The target is MraZ, a transcriptional regulator from Salmonella paratyphi A. The site considered here spans a surface of β-strands, the adjoining loops and flanking helices, and it mixes exposed hydrophobic side chains with charges of both signs.

Target sequence: MFRGATLVNLDSKGRLTVPTRYREQLIESATGQMVCTIDIHRPCLLLYPLPEWEIIEQKLSRLSSMNPVERRVQRLLLGHASECQMDGAGRLLIAPVLRQHAGLTKEVMLVGQFNKFELWDETTWYQQVKEDIDAEQSATETLSERLQDLSL

The starting design is a helical minibinder of 70 residues: PPYTDAELRALDQAKDQGLDESNRVGDNPDSDPEERLRRYEEAEEAAAAYRQAYMTSGMSFEEFKRRINQ

Backbone model:
């Protein structure tokens, strides 16, 4: 299970270096094979170990091609999916079109999210965190049943 | 202030130099696997120090980047 945010760097060739703490489990569970795609709603990328991506693909295959919203979701996620293999130095090449979508520069936040990662440009990440905190501080909505159950 | 502009730029430069050195070793097909790992761990440490300076400084992120950019 992936958690926490780590500053990583993207080199001039578009390679992202995976933090050392994740390398053994990614080799063991996925042979270093990853899939990167866009997030439909946010200016970030989603990075899955291949087995976790295959679960997402199965869910996407169940969507109706007759539903325009579901078809658009399929096209965006599958159409941008890019397979990448971690190299011998722990690096993943991020496709140029994906880097452009997320506005990635040199400093990238690798954010653990349970079974996957998010990739954010550093500047965009801190803007998003600030916006999320501001929204939470000004929110007056009733907590969902699941949130109440967390005892936050 | 907890950091001078020169100290912040030095942290940023150390982060960049650590990345460059790690990539140089990683791009060498004959490099020792233990040396690749050591260089990357040094780069991780430099990047962590850069981020720590921001996180503990009390500055907004915009002010932090402004002070390290020339």
């Amino acid at each position: 299970m992936f958690r926490g945010a780590t500053l990583v760097n993207l080199d001039s060739k578009g390679r992202l270096t995976v933090p050392t703490r994740y390398r053994e489990q990614l080799i063991e569970s996925a042979t270093g094979q990853m899939v990167c795609t866009i997030d439909i709603h946010r200016p970030c990328l989603l990075l899955y170990p291949l087995p976790e991506w295959e679960i997402i693909e199965q869910k996407l295959s169940r969507l109706s091609s007759m539903n325009p919203v579901e078809r658009r979701v399929q096209r965006l996620l599958l159409g941008h999916a890019s397979e990448c293999q971690m190299d011998g130095a722990g690096r993943l090449l991020i496709a140029p079109v994906l880097r452009q979508h997320a506005g990635l520069t040199k400093e990238v936040m690798l954010v653990g999210q349970f079974n996957k990662f998010e990739l954010w440009d550093e500047t965009t990440w801190y803007q998003q965190v600030k916006e999320d905190i501001d929204a939470e501080q000004s929110a007056t909505e009733t907590l969902s049943e699941r949130l109440q159950d967390l005892s936050l | 202030p907890p950091y001078t502009d020169a100290e912040l730029r030095a942290l940023d430069q150390a982060k960049d130099q650590g990345l460059d050195e790690s990539n140089r070793v990683g791009d060498n097909p004959d490099s020792d696997p233990e040396e690749r790992l050591r260089r990357y761990e040094e780069a991780e440490e430099a990047a962590a120090a850069y981020r720590q300076a921001y996180m503990t400084s009390g500055m907004s992120f915009e002010e932090f980047k402004r002070r390290i950019n020339q």

Every structure and outcome described here is a computed prediction, and none rests on a binding measurement. Each variant is made from, and compared with, the best design so far, called the current lead.

The first variant changes binder lysine 15 to tyrosine and phenylalanine 61 to tryptophan, and is predicted to bind far more weakly. In the starting design, Lys15 on the first helix forms a salt bridge with target Glu107, while Phe61 on the third rests against target Glu122, Thr123 and Tyr126. The variant cannot be placed reliably on the target, so the lost charge and the larger ring are both possible causes.

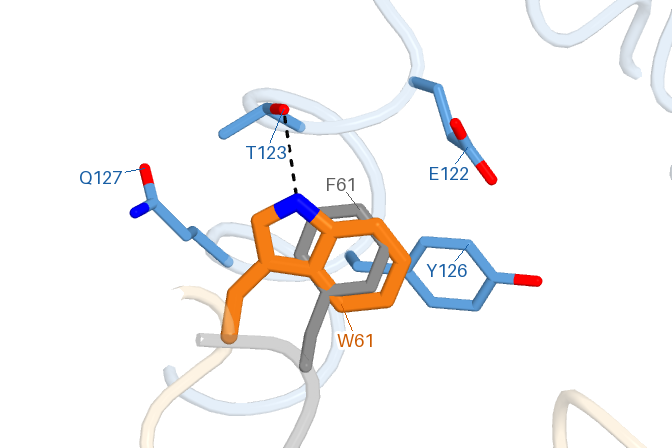
Phenylalanine 61 to tryptophan, with the old side chain gray, the new one orange, and target Glu122, Thr123, Tyr126 and Gln127 blue. Throughout, dashed lines are the polar contacts of just the one model drawn; the text counts only contacts that most of the models share.

Changing leucine 19 to methionine, serine 22 to glutamine and alanine 47 to leucine greatly reduces predicted binding. In the current lead, Leu19 lies against target Asn9, Ser22 has no stable partner, and Ala47 on the second helix just reaches target Leu7 and Asn9. No dependable binding mode emerges. Added bulk may crowd the target strand, but the edits cannot be judged separately.

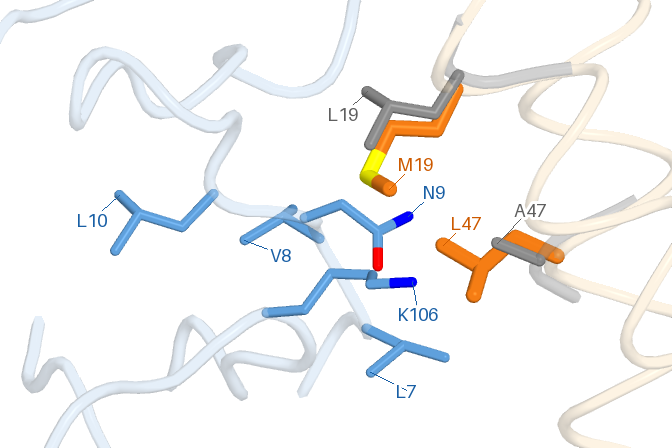
Leucine 19 to methionine and alanine 47 to leucine, overlaid on the earlier pose beside target Leu7, Val8, Asn9, Leu10 and Lys106.

With glycine 26 to threonine and tyrosine 50 to glutamate, the modelled interface deteriorates severely. The Gly26 backbone had hydrogen-bonded to target Arg91, and Tyr50 had covered target Leu7 while hydrogen-bonding to target Glu122. The new arrangement is uncertain. Threonine may obstruct a close backbone approach, and glutamate would bring a negative charge toward an acidic partner.

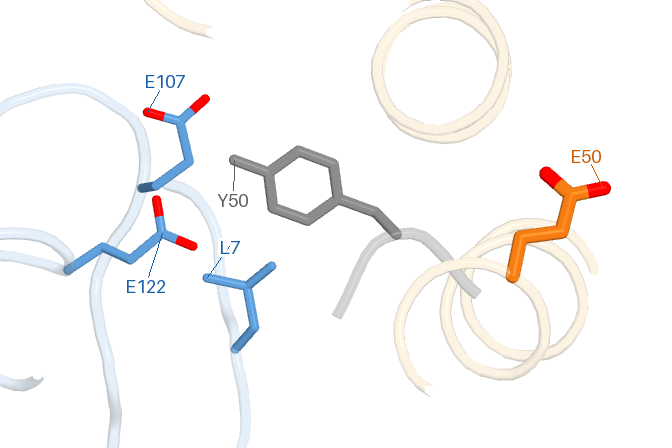
Tyrosine 50 to glutamate, overlaid on the earlier pose beside target Leu7, Glu107 and Glu122.

A variant carrying serine 22 to glutamine and glutamate 42 to alanine is predicted to bind more tightly and becomes the current lead. Neither original residue has a steady contact; Gln22 now grazes target Asn9 and Thr17, and Ala42 remains without a partner. Elsewhere, binder Asn23 shifts its hydrogen bond from target Arg91 to Asn9, and binder Leu37 and Ala47 settle against target Thr20 and Leu7, respectively. The benefit may therefore be indirect, through a small adjustment in how the helices sit.

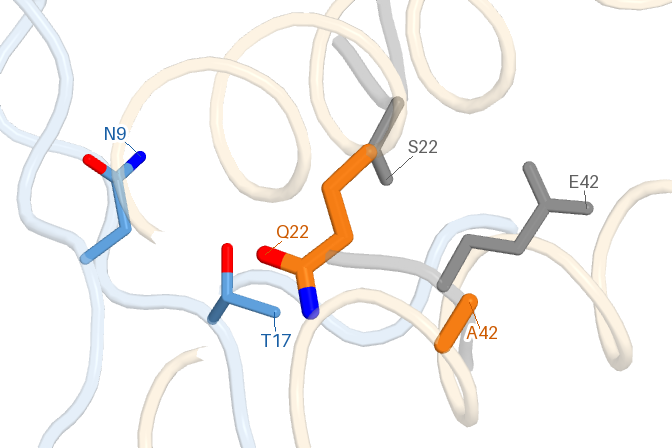
Serine 22 to glutamine and glutamate 42 to alanine, with target Asn9 and Thr17.

Changing arginine 51 to histidine reduces predicted binding. From the second helix, arginine reaches target Ala5 and Met109 and hydrogen-bonds to the Ala5 backbone and to Tyr126. Histidine keeps the bond to target Tyr126 and lies against that ring and Trp125, but gives up the other contacts. In this background, the aromatic packing apparently does not repay the loss of reach.

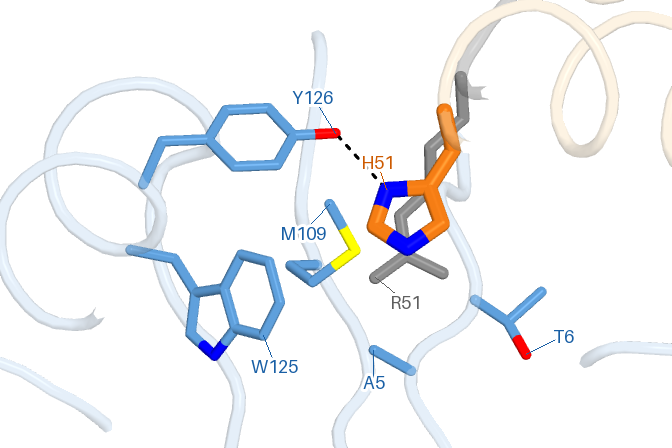
Arginine 51 to histidine, with target Ala5, Thr6, Met109, Trp125 and Tyr126.

The edit of glutamate 44 to tryptophan makes predicted binding much weaker. Both side chains contact target Pro19 and Thr20, but only glutamate hydrogen-bonds to the backbone and side chain of that threonine. A carboxylate suits the exposed backbone amides at the start of a helix, and an indole probably cannot take over this role. Binder Met55 also loses contact with target Tyr126.

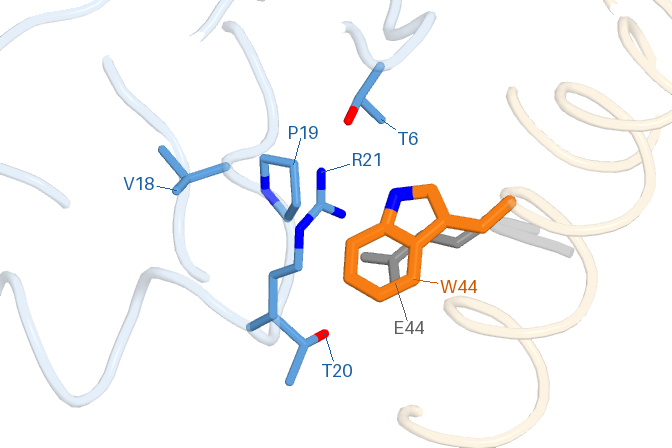
Glutamate 44 to tryptophan, with target Thr6, Val18, Pro19, Thr20 and Arg21.

On changing phenylalanine 61 to tyrosine, the modelled interface deteriorates. The ring still meets target Glu122, Thr123 and Tyr126, and the residue gains a hydrogen bond to Glu122. Binder Tyr50, however, loses its own bond to that glutamate, which suggests that the added hydroxyl competes with an existing interaction.

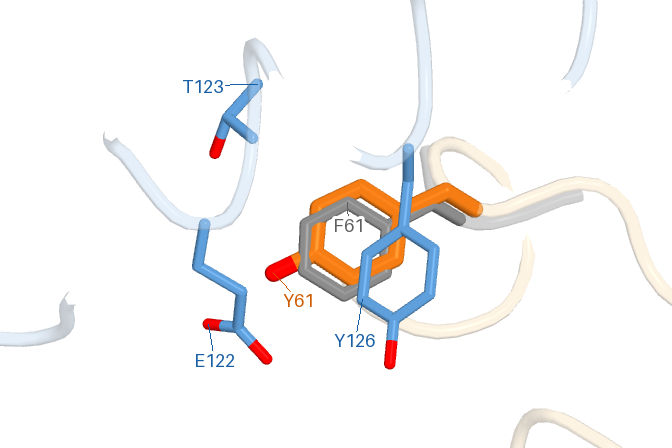
Phenylalanine 61 to tyrosine, with target Glu122, Thr123 and Tyr126.

Changing leucine 19 to glutamine improves predicted binding, and the edit is carried forward. Glutamine preserves the contact with target Asn9 and adds a hydrogen bond to target Glu107, which leucine cannot make. Binder Lys15 also regains close packing against Glu107, although binder Leu37 slips off target Thr20. Fuller engagement of the glutamate plausibly explains the gain.

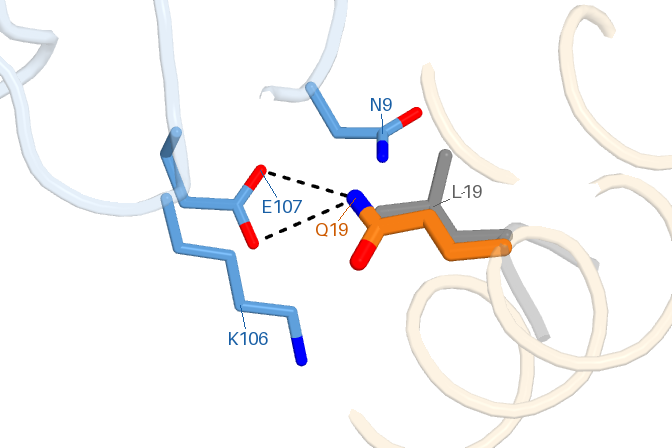
Leucine 19 to glutamine, with target Asn9, Lys106 and Glu107.

The variant combining alanine 47 to leucine with arginine 51 to histidine is predicted to bind more weakly. Leu47 extends its contact from target Leu7 to Val8 and Asn9, while His51 meets target Leu7, Met109 and Tyr126 but no longer reaches Ala5. Hydrogen bonds from binder Gln19 to target Glu107 and from binder Tyr40 to the target Ala89 backbone disappear. The extra packing seems to come at the expense of polar contacts elsewhere.

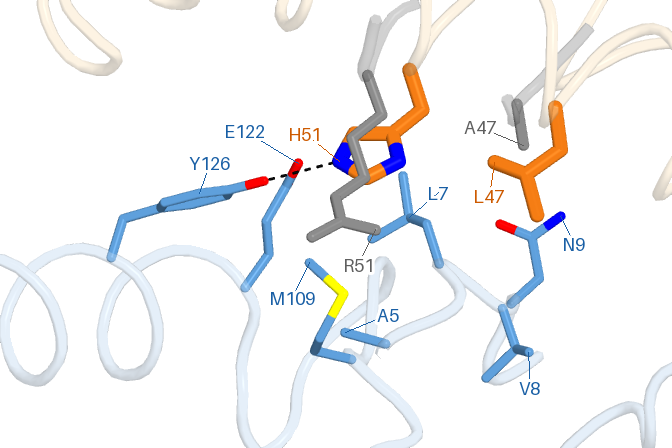
Arginine 51 to histidine and alanine 47 to leucine, with target Ala5, Leu7, Val8, Asn9, Met109, Glu122 and Tyr126.

With glycine 26 to tryptophan, alanine 47 to methionine and phenylalanine 61 to histidine, predicted binding is sharply reduced. The edits affect every helix, at the points that meet target Arg91, Leu7 and the surface around Tyr126, and no credible complex results. Crowding at binder positions 26 and 47 could contribute, as could the smaller, more polar ring at 61.

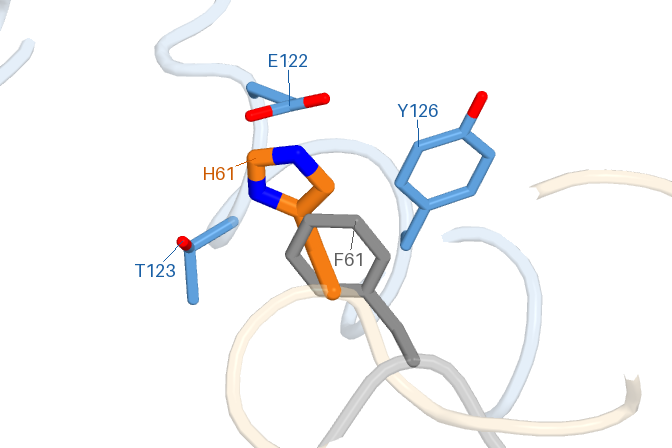
Phenylalanine 61 to histidine, overlaid on the earlier pose beside target Glu122, Thr123 and Tyr126.

Changing asparagine 23 to glutamate and methionine 55 to tyrosine weakens predicted binding by a large margin. In the current lead, Asn23 lightly touches target Asn9, Asp11, Thr17 and Arg91, and Met55 leans on target Tyr126. Glutamate might be repelled by the aspartate, and a rigid tyrosine might fit less well than methionine, but the variant's placement is too uncertain to decide.

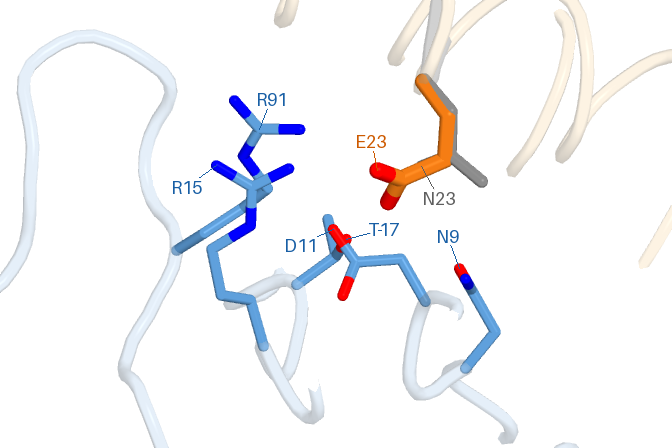
Asparagine 23 to glutamate, overlaid on the earlier pose beside target Asn9, Asp11, Arg15, Thr17 and Arg91.

With glutamine 19 to methionine and tyrosine 54 to methionine, the modelled interface improves, and both edits enter the current lead. Met19 gives up the hydrogen bond to target Glu107 but spreads across target Leu7, Asn9, Lys106 and Glu107, with a backbone hydrogen bond to Asn9. Met54 contacts target Tyr126 as the tyrosine did. Binder Asp20 gains a salt bridge with target Lys106, and binder Lys15 reaches target Leu7. The new contacts cluster around the flexible Met19, although its contribution is not isolated.

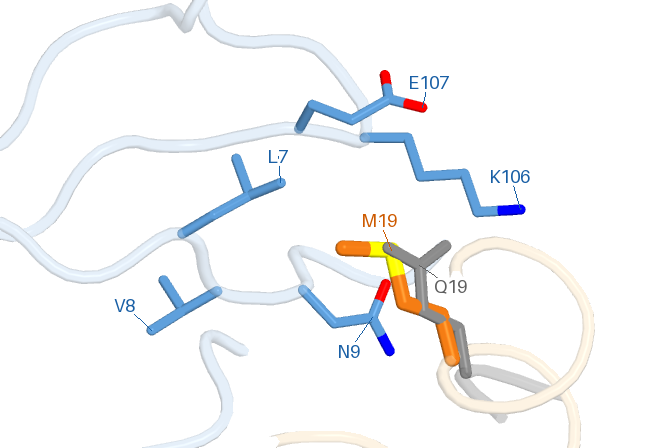
Glutamine 19 to methionine, with target Leu7, Val8, Asn9, Lys106 and Glu107.

A variant with lysine 15 to serine and phenylalanine 61 to alanine is predicted to bind much more weakly. Serine is too short to reproduce the lysine's contact with target Leu7 and has no charge to pair with Glu107. Alanine removes the ring that covers target Glu122, Thr123 and Tyr126. Either loss could explain why the binder finds no well-defined position.

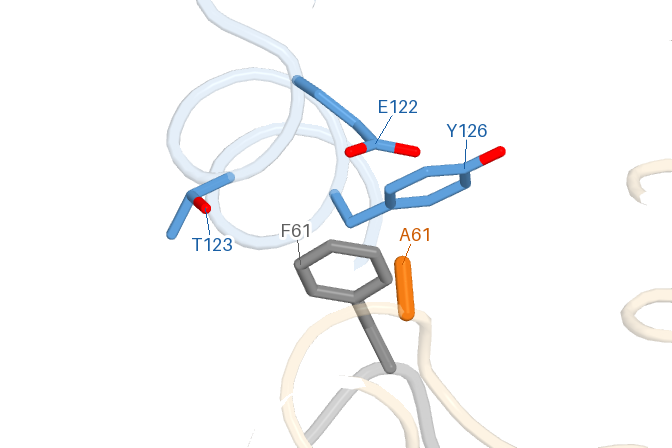
Phenylalanine 61 to alanine, overlaid on the earlier pose beside target Glu122, Thr123 and Tyr126.

Changing asparagine 23 to leucine and tyrosine 50 to histidine strongly reduces predicted binding. Leucine lacks the amide suited to the hydrogen bond with target Asn9, and histidine may be too short to bridge target Leu7 and Glu122 as tyrosine does. Both explanations rest on the old contacts, since the variant gives no trustworthy pose.

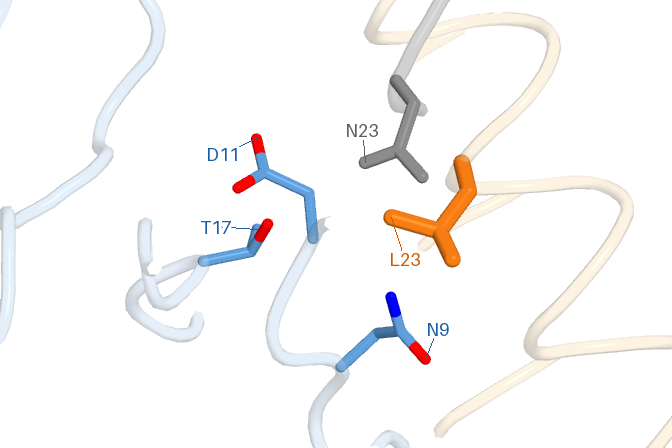
Asparagine 23 to leucine, with target Asn9, Asp11 and Thr17.

After the edits glutamine 22 to aspartate and arginine 51 to isoleucine, the modelled interface deteriorates markedly. Asp22 gains a salt bridge and a backbone hydrogen bond with target Arg91. Ile51 touches target Leu7 and Tyr126 but forfeits the hydrogen bonds to Ala5 and Tyr126, and binder Tyr40 loses its bond to target Ala89. These losses may outweigh the new charge pairs, which include binder Glu44 with target Arg21.

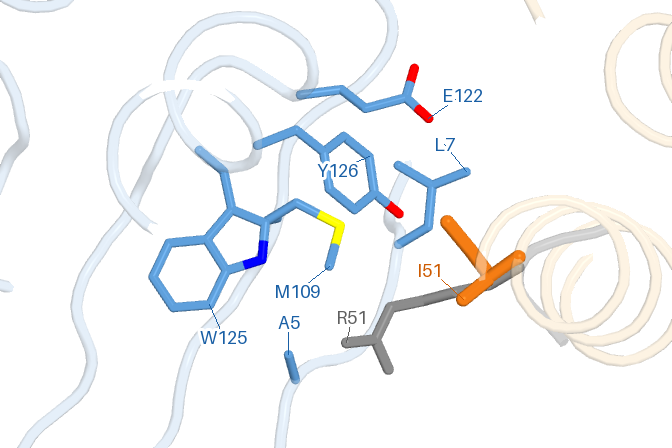
Arginine 51 to isoleucine, with target Ala5, Leu7, Met109, Glu122, Trp125 and Tyr126.

Changing tyrosine 40 to glutamine and glutamate 44 to isoleucine gives far weaker predicted binding. Gln40 retains the bond to the target Ala89 backbone and adds one to target Arg23, but leaves Thr20. Ile44 only brushes the target and makes no hydrogen bonds to Thr20. As with tryptophan at this position, the missing carboxylate is a likely cause, though here it is not the only change.

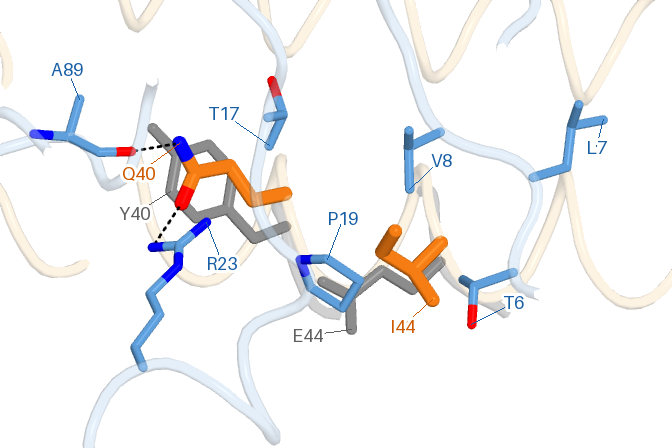
Tyrosine 40 to glutamine and glutamate 44 to isoleucine, with target Thr6, Leu7, Val8, Thr17, Pro19, Arg23 and Ala89.

The edit of aspartate 27 to tyrosine greatly reduces predicted binding. Aspartate forms salt bridges with target Arg15 and Arg91, despite lying near target Asp11. Tyrosine instead rests on target Thr17 and Ala89, the binder shifts, and its Asp20 loses the salt bridge to target Lys106. The arginine pair appears to hold the first helix in register, and new salt bridges from binder Lys65 to target Glu107 and Glu122 do not compensate.

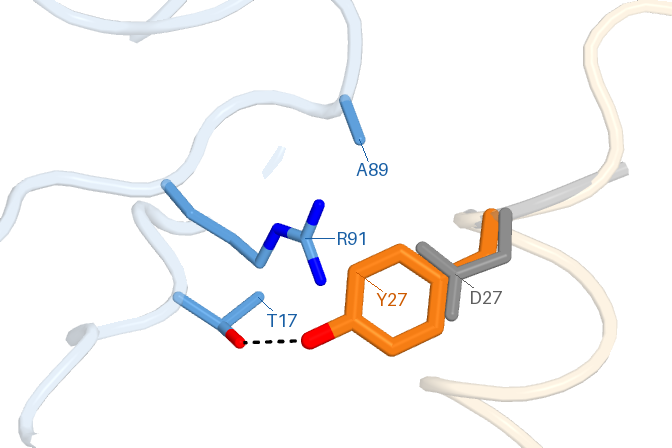
Aspartate 27 to tyrosine, with the old binder overlaid on the new pose beside target Thr17, Ala89 and Arg91.

With aspartate 16 to glutamate, aspartate 27 to asparagine and leucine 37 to phenylalanine, the binder is predicted to bind far more weakly. Asp16 had paired with target Lys106, and Leu37 had only skimmed target Thr20. Asparagine keeps the shape of Asp27 but removes the charge facing target Arg15 and Arg91. That loss is a reasonable suspect, although the accompanying edits and the lack of a reliable pose leave the cause open.

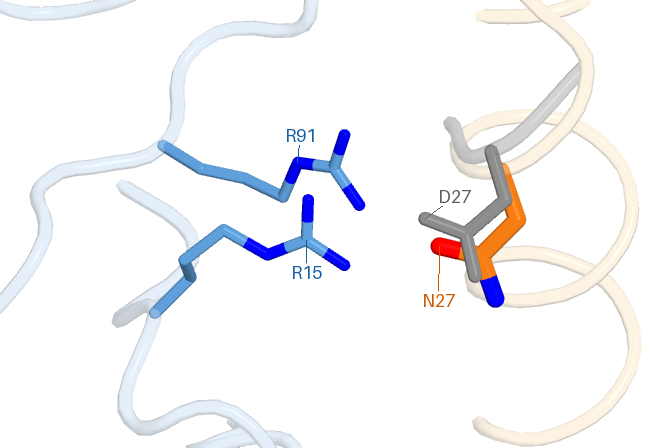
Aspartate 27 to asparagine, overlaid on the earlier pose beside target Arg15 and Arg91.

The variant with tyrosine 40 to leucine, glutamate 41 to arginine and arginine 51 to histidine is predicted to bind more tightly and becomes the current lead. Leu40 keeps contact with target Thr20 but leaves Arg23 and Ala89, and binder position 41 remains at the fringe. His51 lies against target Met109 and Tyr126 and hydrogen-bonds to the latter, while binder Met19 extends to target Val8. The contacts do not readily explain the gain. Since histidine was unfavorable alone in an earlier lead, either its effect depends on context or the other edits outweigh its cost.

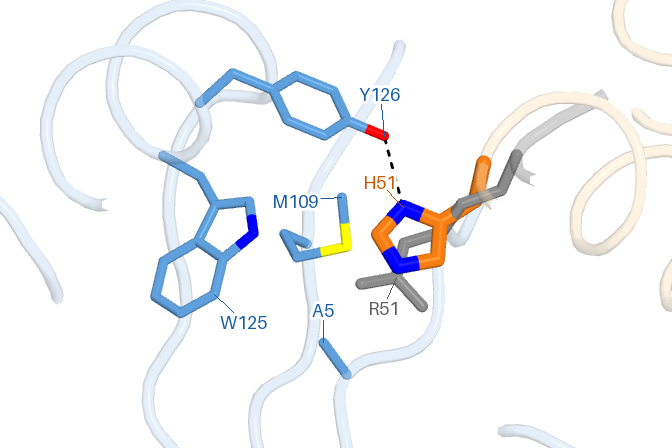
Arginine 51 to histidine, with target Ala5, Met109, Trp125 and Tyr126.

This variant is the best design overall, with a confidently modelled interface and predicted binding far better than at the start. It differs from the starting binder by Met19, Gln22, Leu40, Arg41, Ala42, His51 and Met54.

Final sequence: PPYTDAELRALDQAKDQGMDEQNRVGDNPDSDPEERLRRLRAAEEAAAAYHQAMMTSGMSFEEFKRRINQ

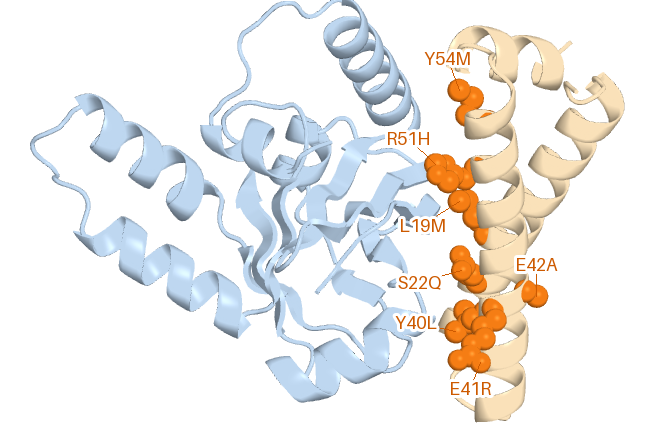
The final complex, with the target pale blue, the binder pale orange and side chains that differ from the start as orange spheres.

The predictions favor a binder whose first helix complements the target's charges: Lys15 opposite target Glu107, Asp20 opposite target Lys106 and, with the most direct support, Asp27 opposite target Arg15 and Arg91. Binder position 19 does well with a long, flexible side chain that reaches both target Asn9 and Glu107. The best design also keeps a neutral amide at 23 and glycine at 26, although these were altered only alongside other edits.

On the other helices, the predictions favor a carboxylate at binder position 44 to hydrogen-bond with target Thr20, tyrosine at 50 to span target Leu7 and Glu122, and a side chain at 51 that can hydrogen-bond to target Tyr126. That target ring is surrounded by hydrophobic binder residues at 54, 55 and 61, with phenylalanine preferred to tyrosine at 61. Binder positions 22 and 40 to 42 leave some room for change. The predictions argue against removing the carboxylates at 27 and 44 and, less directly, against enlarging positions 26 and 47 or shrinking 61. They also disfavor adding a polar group that takes over a partner another binder residue already holds.